The target was a GrpB family protein from Microbacterium, possibly a single domain of it: MASDERVTLVASEHEAWARKAAEMAVEILEHLPNAKIEHIGSTSVPGLPAKPVVDLAVGMVADEIMLAGRELARLGFDLEGKRADHAWLSYPDRSARLFVIHIFEFQGEEWNKRLRFRDILLTNEESREKYLAVEREAAALADGWGEYTRAKSSVVSEILANDSFDRTC

The starting design was a minibinder of 75 residues: SSSDDDEEDVEFFERLLPPFKKFFPPDAQEELRREFREFIREARASGGGGSFLSFDDFIDFIMDFFMDFLISRQQ

Here is the predicted structure of the unmutated complex.
């Protein structure tokens, strides 16, 4: 079922999110002591409504990114994906994300991009308003996707399409 | 998924682009369209199993494009 694809924004709880970010950073540093960790994403911006999912950037030496991802996975993080320069994990897992841990090269292109984006949102009200408007548009579209996937995946939809389907377009 | 299902998903996501275009000037709207087509090509090329394209993938694409846009217009 695609119903859990909805984007739900909540009022800012930045102080609580910052505390959770700091506590998770301590936990990660116990196992990756050479990491640099930053609270990123919309939960790092005071006053900004957001999905209540805390994003952390974990900066490593480039050739350590894959090892760091495997170490966190060994500790129970859900290694969702990896590319040459980016590994990402969810906690407790991808079905109930409270945290997303992004492992990048420290001061590499993706690390710098995420920090610059945070800084723009921290200092530019117009950018915050645009970002929030885009997020709200995404939330509005999630209901449409849910309807589409239910109709497409249903055995009933296949039967109706075969006989007299007019449910969509 | 079959190639027919993949094409239906692409057509659906193409209809989702217009609501986001209003946040961008015309030159960025053209770039959004170009990058969406590349995103689709890359998703098809990696289709060895599982979902071809998810709503989360589409939203991640949009938000990443928006992030790049804001950074490029800074200062």
């Amino acid at each position: 079922m695609a119903s859990d694809e909805r984007v739900t924004l909540v009022a800012s709880e930045h102080e609580a999110w910052a505390r959770k970010a700091a506590e998770m950073a301590v936990e990660i540093l116990e196992h990756l002591p050479n990491a640099k960790i930053e609270h990123i994403g919309s939960t790092s911006v005071p006053g900004l409504p957001a999905k209540p999912v805390v994003d952390l950037a974990v900066g490593m030496v480039a050739d350590e990114i894959m090892l760091a991802g495997r170490e966190l996975a060994r500790l129970g993080f859900d290694l969702e994906g990896k590319r040459a320069d980016h590994a990402w994990l969810s906690y407790p897992d991808r079905s109930a994300r409270l945290f997303v841990i992004h492992i990048f090269e420290f001061q590499g292109e993706e690390w710098n991009k995420r920090l610059r984006f945070r800084d723009i949102l921290l200092t530019n009200e117009e950018s915050r308003e645009k970002y929030l408007a885009v997020e709200r548009e995404a939330a509005a579209l999630a209901d449409g996707w849910g309807e589409y996937t239910r109709a497409k995946s249903s055995v009933v939809s296949e039967i109706l399409a075969n006989d007299s389907f007019d449910r969509t377009c | 998924s079959s190639s027919d299902d993949d094409e239906e998903d692409v057509e659906f996501f193409e209809r989702l682009l217009p609501p986001f275009k209003k946040f961008f000037p015309p030159d960025a709207q053209e770039e959004l369209r170009r990058e969406f087509r590349e995103f689709i090509r890359e998703a098809r090329a990696s289709g060895g199993g599982g979902s071809f394209l998810s709503f989360d993938d589409f939203i991640d694409f949009i938000m990443d494009f928006f992030m790049d846009f804001l950074i490029s217009r800074q200062q």

The site was largely helical. The binder's helix 1 lay along target residues A133 to K152, covering L141, W145 and Y148, with salt bridges to E137 and K152. Helix 3 ran from target W145 across V134 and Y131 to F117 and I120, pairing its aspartates with target K113.

All structures and binding outcomes described here were computed, and none was measured. In each round, a script applied changes to the parent, meaning the best design up to that point.

## Round 1: F13L/L16V

In the binder's helix 1, F13 rested on target W145 and L16 on target L141. The predicted affinity for F13L/L16V was essentially unaltered, so the starting design remained the parent.

L13 had no steady contact, but V16 reached both L141 and W145, and the backbone of binder L53 gained a hydrogen bond to W145. These gains may have offset the loss of the aromatic ring.

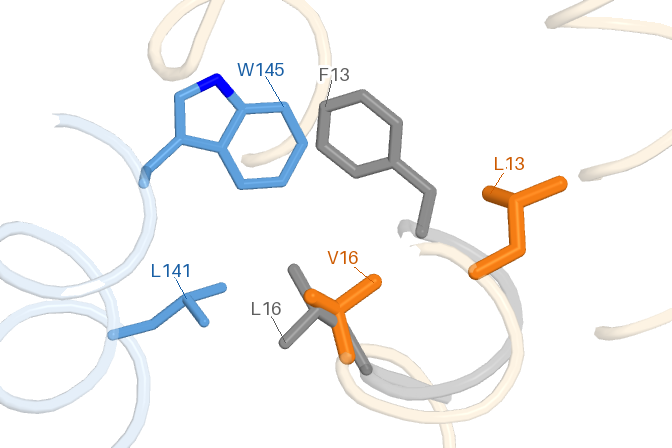
Binder changes F13L and L16V beside target L141 and W145, with old side chains in gray, new ones in orange and target residues in blue. Dashes in these pictures mark polar contacts in a single prediction; the discussion ignores those that don't recur across predictions.

## Round 2: L16G/I59A

Binder L16 lay against target L141, and I59, in helix 3, against target A138. Once L16G/I59A was made, the modelled interaction stayed about as strong as the parent's, and the changes were dropped.

G16 only grazed target L141 and Y148, A59 made no lasting contact, and binder D64 lost its salt bridge to K113. Meanwhile, binder F55 reached A138 and the L53 backbone bonded to W145. Neither original side chain seemed indispensable.

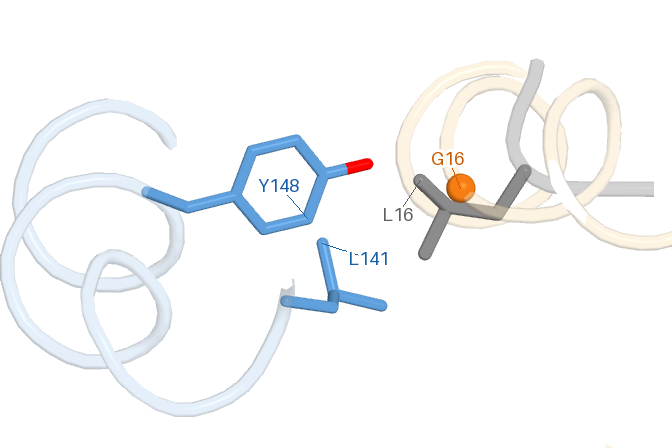
Binder change L16G near target L141 and Y148.

## Round 3: F13L/I59V

This round shrank binder F13, which touched target W145, and I59, which touched target A138. F13L/I59V gave no real change in predicted binding, and the parent stood.

L13 hardly met W145, while V59, still branched and hydrophobic, stayed on A138. Binder D56 gained a salt bridge to target K51 as D64 lost its own to K113, perhaps an even trade.

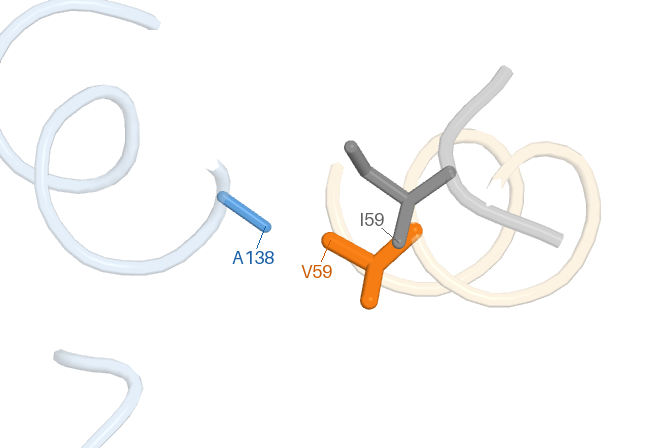
Binder change I59V beside target A138.

## Round 4: E8I/S54D

Binder E8, in helix 1, had a backbone hydrogen bond with target Y148, and the loop residue S54 brushed target W145. The binder carrying E8I/S54D roughly matched the parent in predicted binding and was set aside.

Neither new residue held a steady contact, which suggested that the original contacts had contributed little.

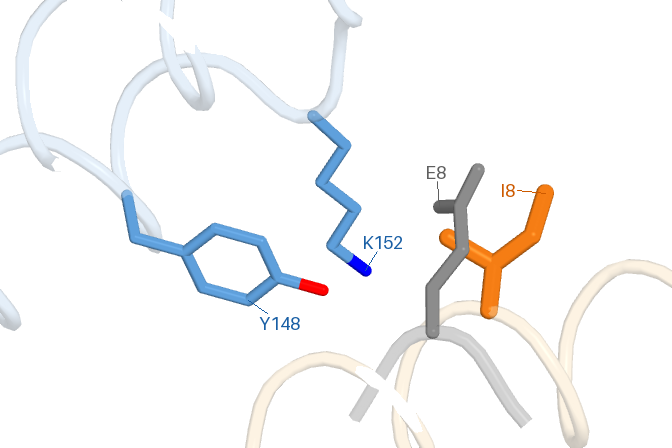
Binder change E8I near target Y148 and K152.

## Round 5: F23Y/I71M

Binder F23, in helix 1, covered target A133, V134 and E137. In helix 3, I71 lay against target K113 and R116. The predicted affinity for F23Y/I71M was compromised, and the parent was kept.

Y23 retained its neighbours and added a hydrogen bond to E137. M71 did likewise, adding packing on I120 and a backbone hydrogen bond to R116. These contacts did not explain the decline. Burying a hydroxyl or ordering a flexible methionine can carry a cost, but neither change was tested alone.

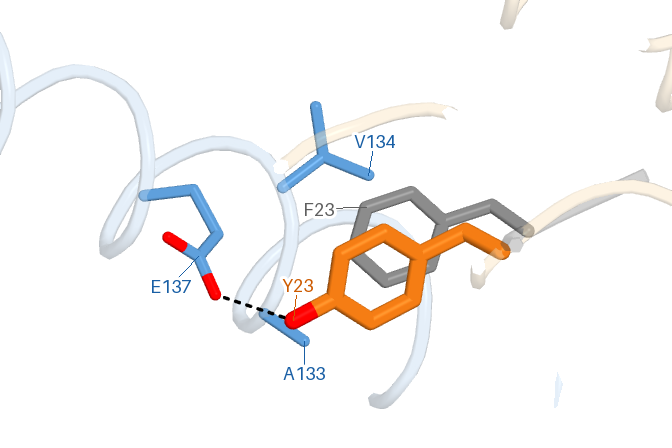
Binder change F23Y against target A133, V134 and E137.

## Round 6: D5W/D9R

Early in the binder's helix 1, D5 grazed target K152, while D9 formed a salt bridge with it and hydrogen bonds with Y148. With D5W/D9R in place, the computed interaction was preserved at about the parent's level, and neither change was retained.

Neither W5 nor R9 engaged the target steadily. That even a charge reversal was tolerated suggested a dispensable salt bridge, as exposed ion pairs often are because water competes for both partners.

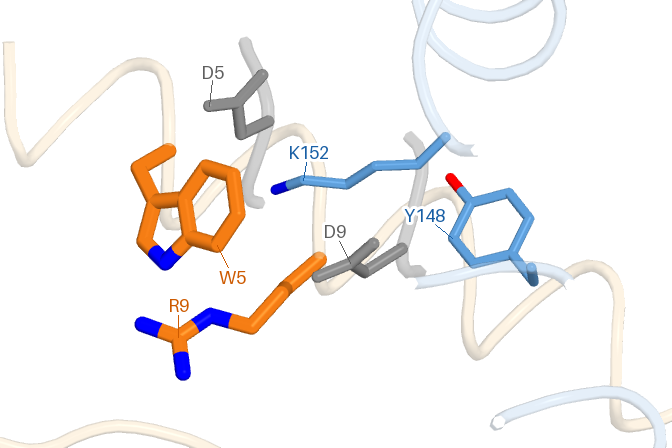
Binder changes D5W and D9R near target Y148 and K152.

## Round 7: D5Y/E8Y

Tyrosines replaced binder D5, at the fringe of target K152, and E8, with its backbone hydrogen bond to target Y148. D5Y/E8Y left predicted binding much the same and was not carried forward.

Neither ring found a stable partner. Large hydrophobic side chains help when they can be buried, and this end of helix 1 apparently offered them no such place.

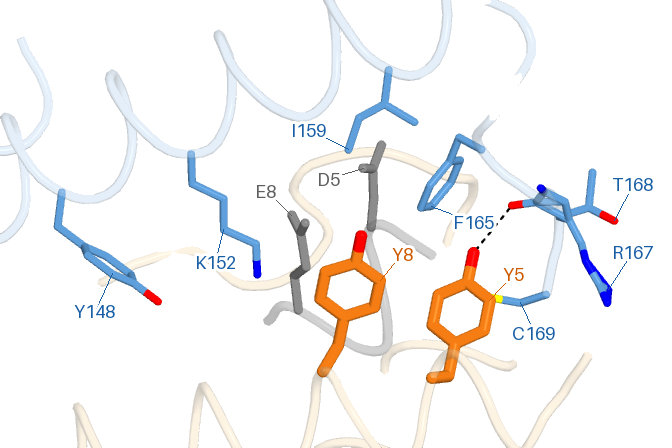
Binder changes D5Y and E8Y, with target Y148, K152 and residues toward the target's C terminus.

## Round 8: L16I/F23D

Binder L16 touched target L141, and F23 spanned target A133, V134 and E137. The L16I/F23D variant was predicted to bind about as well as the parent, which stayed in place.

D23 only skimmed target K130 and V134, but I16 spread across L141, W145 and Y148. Binder F12 and F13 gained contacts with Y148, and D9 packed against K152. Closer engagement there may have compensated for the missing ring, so the round did not prove F23 unimportant.

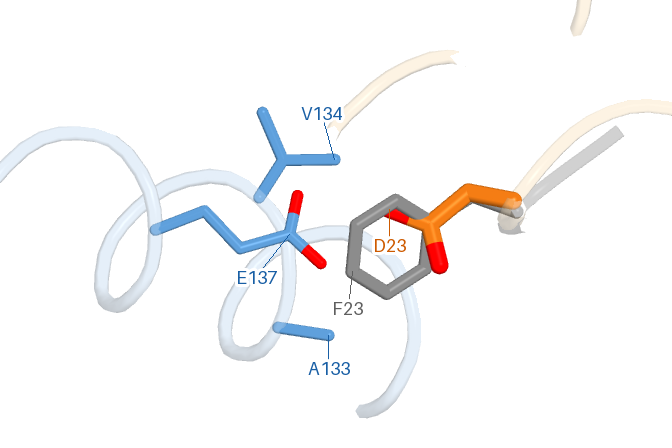
Binder change F23D beside target A133, V134 and E137.

## Round 9: I59L/Q74N

In the binder's helix 3, I59 sat on target A138 and Q74 on target I120. The predicted affinity for I59L/Q74N improved, and this design became the parent.

L59 made only glancing contact with target K51 and A138. N74 stayed on I120 and added a hydrogen bond to N124 and a backbone hydrogen bond to R116. Elsewhere, binder F12 and L53 gained backbone hydrogen bonds with Y148 and W145, respectively, and F13 reached target T149. The shorter amide plausibly secured the end of the helix, although its effect could not be separated from that of I59L.

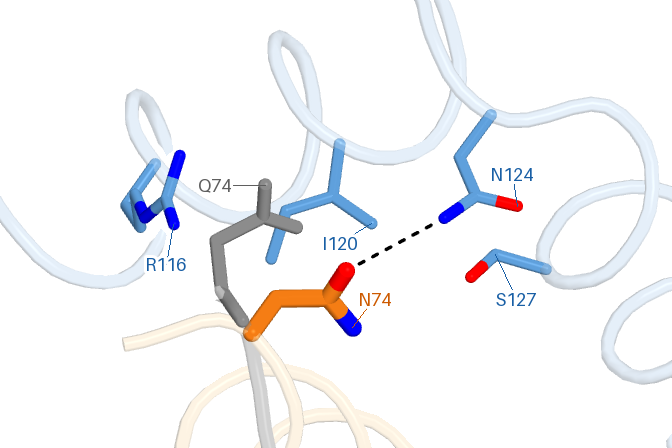
Binder change Q74N among target R116, I120, N124 and S127.

## Round 10: F66L/R73Q

Also in helix 3, binder F66 lay on target K130, Y131 and V134, while R73 held its positive charge close to that of K130. Once F66L/R73Q was made, the modelled interaction was strengthened, and both changes joined I59L/Q74N in the new parent.

L66 kept the same partners, and the neutral Q73 had no steady contact. Binder F69 now packed on K130, F23 made a backbone hydrogen bond with it, and I71 reached I120, though F13 left W145 and T149. Relief of charge repulsion, a better fit for the smaller leucine, or both could have let the binder settle around K130.

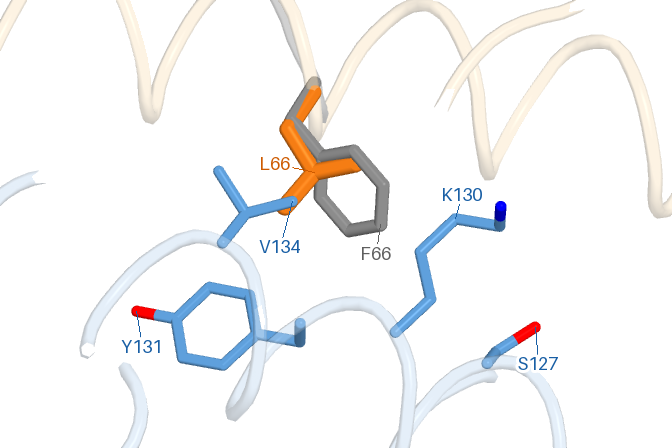
Binder change F66L beside target S127, K130, Y131 and V134.

## Round 11: L16I/P19V

In this parent, binder L16 rested on target W145 and Y148, and P19, further along helix 1, on target E137. L16I/P19V brought no clear change in predicted binding and was not adopted.

I16 moved to L141, and V19 touched both E137 and L141. Binder E8 and D9 gained hydrogen bonds to Y148 as F12 lost its own, and D9 and F12 stopped packing on K152. Helix 1 seemed to have several comparable ways of meeting this surface.

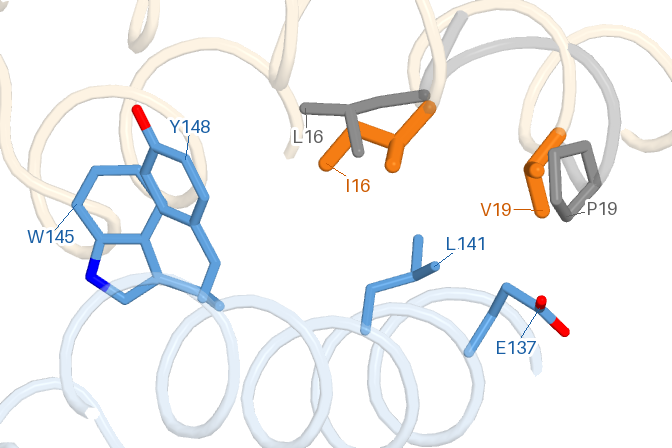
Binder changes L16I and P19V along target E137, L141, W145 and Y148.

## Round 12: P19M/L66F

Binder P19 touched target E137, and L66 lay on target K130, Y131 and V134. The design carrying P19M/L66F was predicted to underperform the parent and was discarded.

The binder shifted on the target. M19 met L141 instead of E137, while F66 kept the leucine's partners. Binder F12 and F13 gained W145 and L59 gained A138, but packing on K152 and the F12 hydrogen bond to Y148 were lost. Together with round 10, this suggested a preference for leucine at 66, though M19 could also have caused the decline.

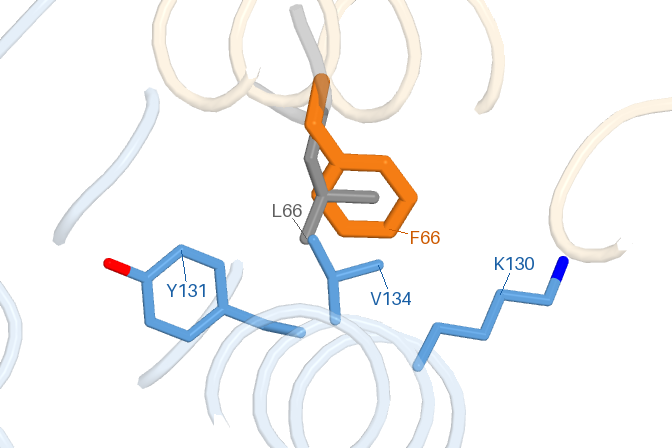
Binder change L66F against target K130, Y131 and V134.

## Round 13: F20Y/Q75E

Binder F20, in helix 1, covered target V134, E137, A138 and L141, and the terminal Q75 brushed target R116. The predicted affinity for F20Y/Q75E was about the same, leaving the parent unchanged.

Y20 gave up L141 but hydrogen-bonded to the backbone of A138, and binder F13 regained W145. E75 still only brushed R116, probably because a mobile chain end holds a salt bridge poorly.

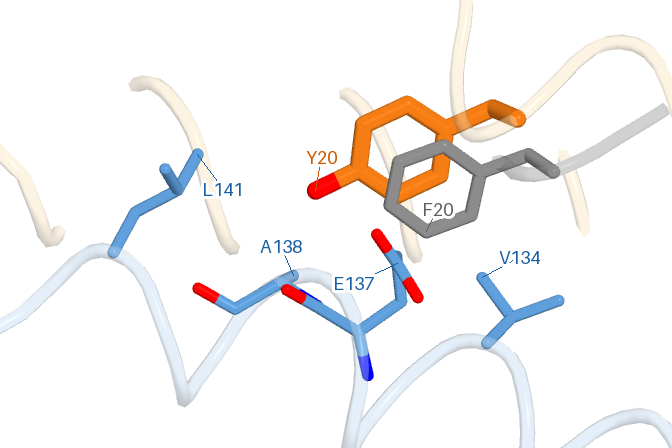
Binder change F20Y over target V134, E137, A138 and L141.

## Round 14: D56Q/Q75G

Binder D56, early in helix 3, formed a salt bridge with target R97, while Q75 lay at the edge of target R116. After D56Q/Q75G, the computed interaction was largely preserved, and the parent was retained.

Q56 made only faint contact with target E5, K51 and R97, and G75 still grazed R116. Neither the ion pair nor the terminal side chain appeared to matter much.

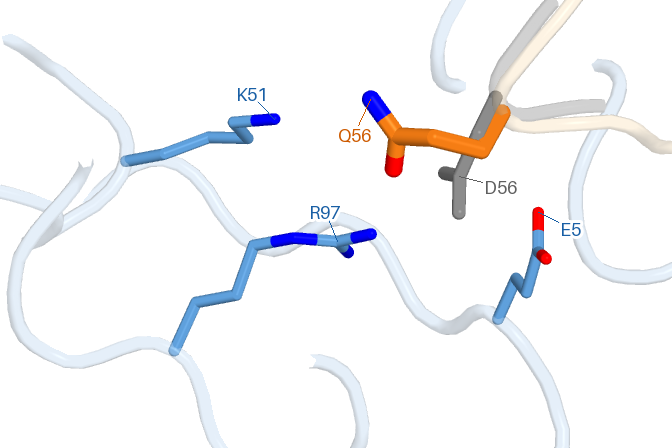
Binder change D56Q near target E5, K51 and R97.

## Round 15: F20V/N74H

Binder F20 spanned target V134, E137, A138 and L141. N74 packed on target I120 and hydrogen-bonded to N124 and S127. F20V/N74H made little difference to predicted binding and did not replace the parent.

V20 kept only E137 and A138. H74 retained I120 and the bond to S127, packed on N124 and made a backbone hydrogen bond to R116, so histidine seemed able to fill much of the asparagine's role. Binder F55 reached target A139, and D9 replaced F12 in bonding to Y148. Packing on K152 was lost, and binder R44 came near that like charge.

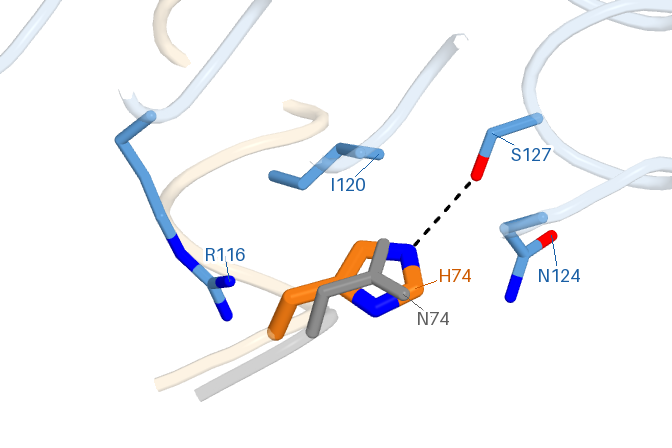
Binder change N74H among target R116, I120, N124 and S127.

## The best design and what the target wanted

The best design came from round 10 and carried I59L/F66L/R73Q/Q74N. It was predicted to bind far better than the start, with a confidently modelled interface.

Its sequence was: SSSDDDEEDVEFFERLLPPFKKFFPPDAQEELRREFREFIREARASGGGGSFLSFDDFLDFIMDFLMDFLISQNQ

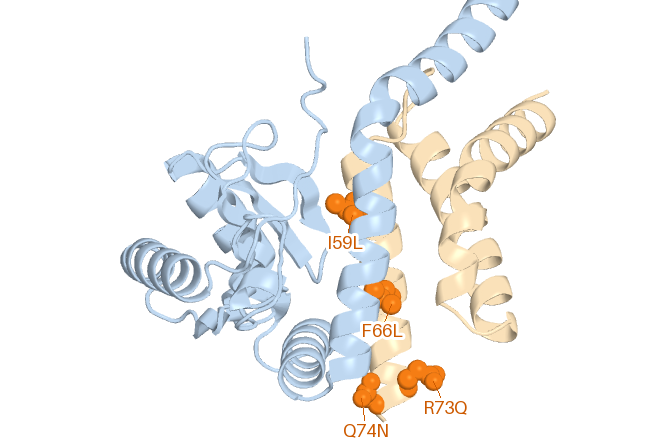
The whole final complex, with the target in pale blue, the binder in pale orange and side chains that differ from the start as orange spheres.

The predictions favored a long hydrophobic face on the binder's helix 3. F55 and F58 covered target L141 and W145, while M63, L66, M67, L70 and I71 followed the surface from V134 and Y131 to F117 and I120. These contacts described the model, but apart from 66 and 71 the positions were never varied. Both predicted gains came from paired changes in this helix. They pointed to leucine at 66, a neutral residue at 73 near target K130, and a compact hydrogen-bonding side chain at 74 facing target N124 and S127. Leucine at 59 accompanied one gain while making little contact.

Helix 1 supplied further packing through F12, F13, L16, F20 and F23, yet accepted smaller residues at all of those tested. Large hydrophobic residues at binder 5 and 8 brought no predicted benefit, and the salt bridges from D9 and D56 appeared expendable. The predictions argued against the combinations F23Y/I71M and P19M/L66F and, more tentatively, against a positive charge beside target K130.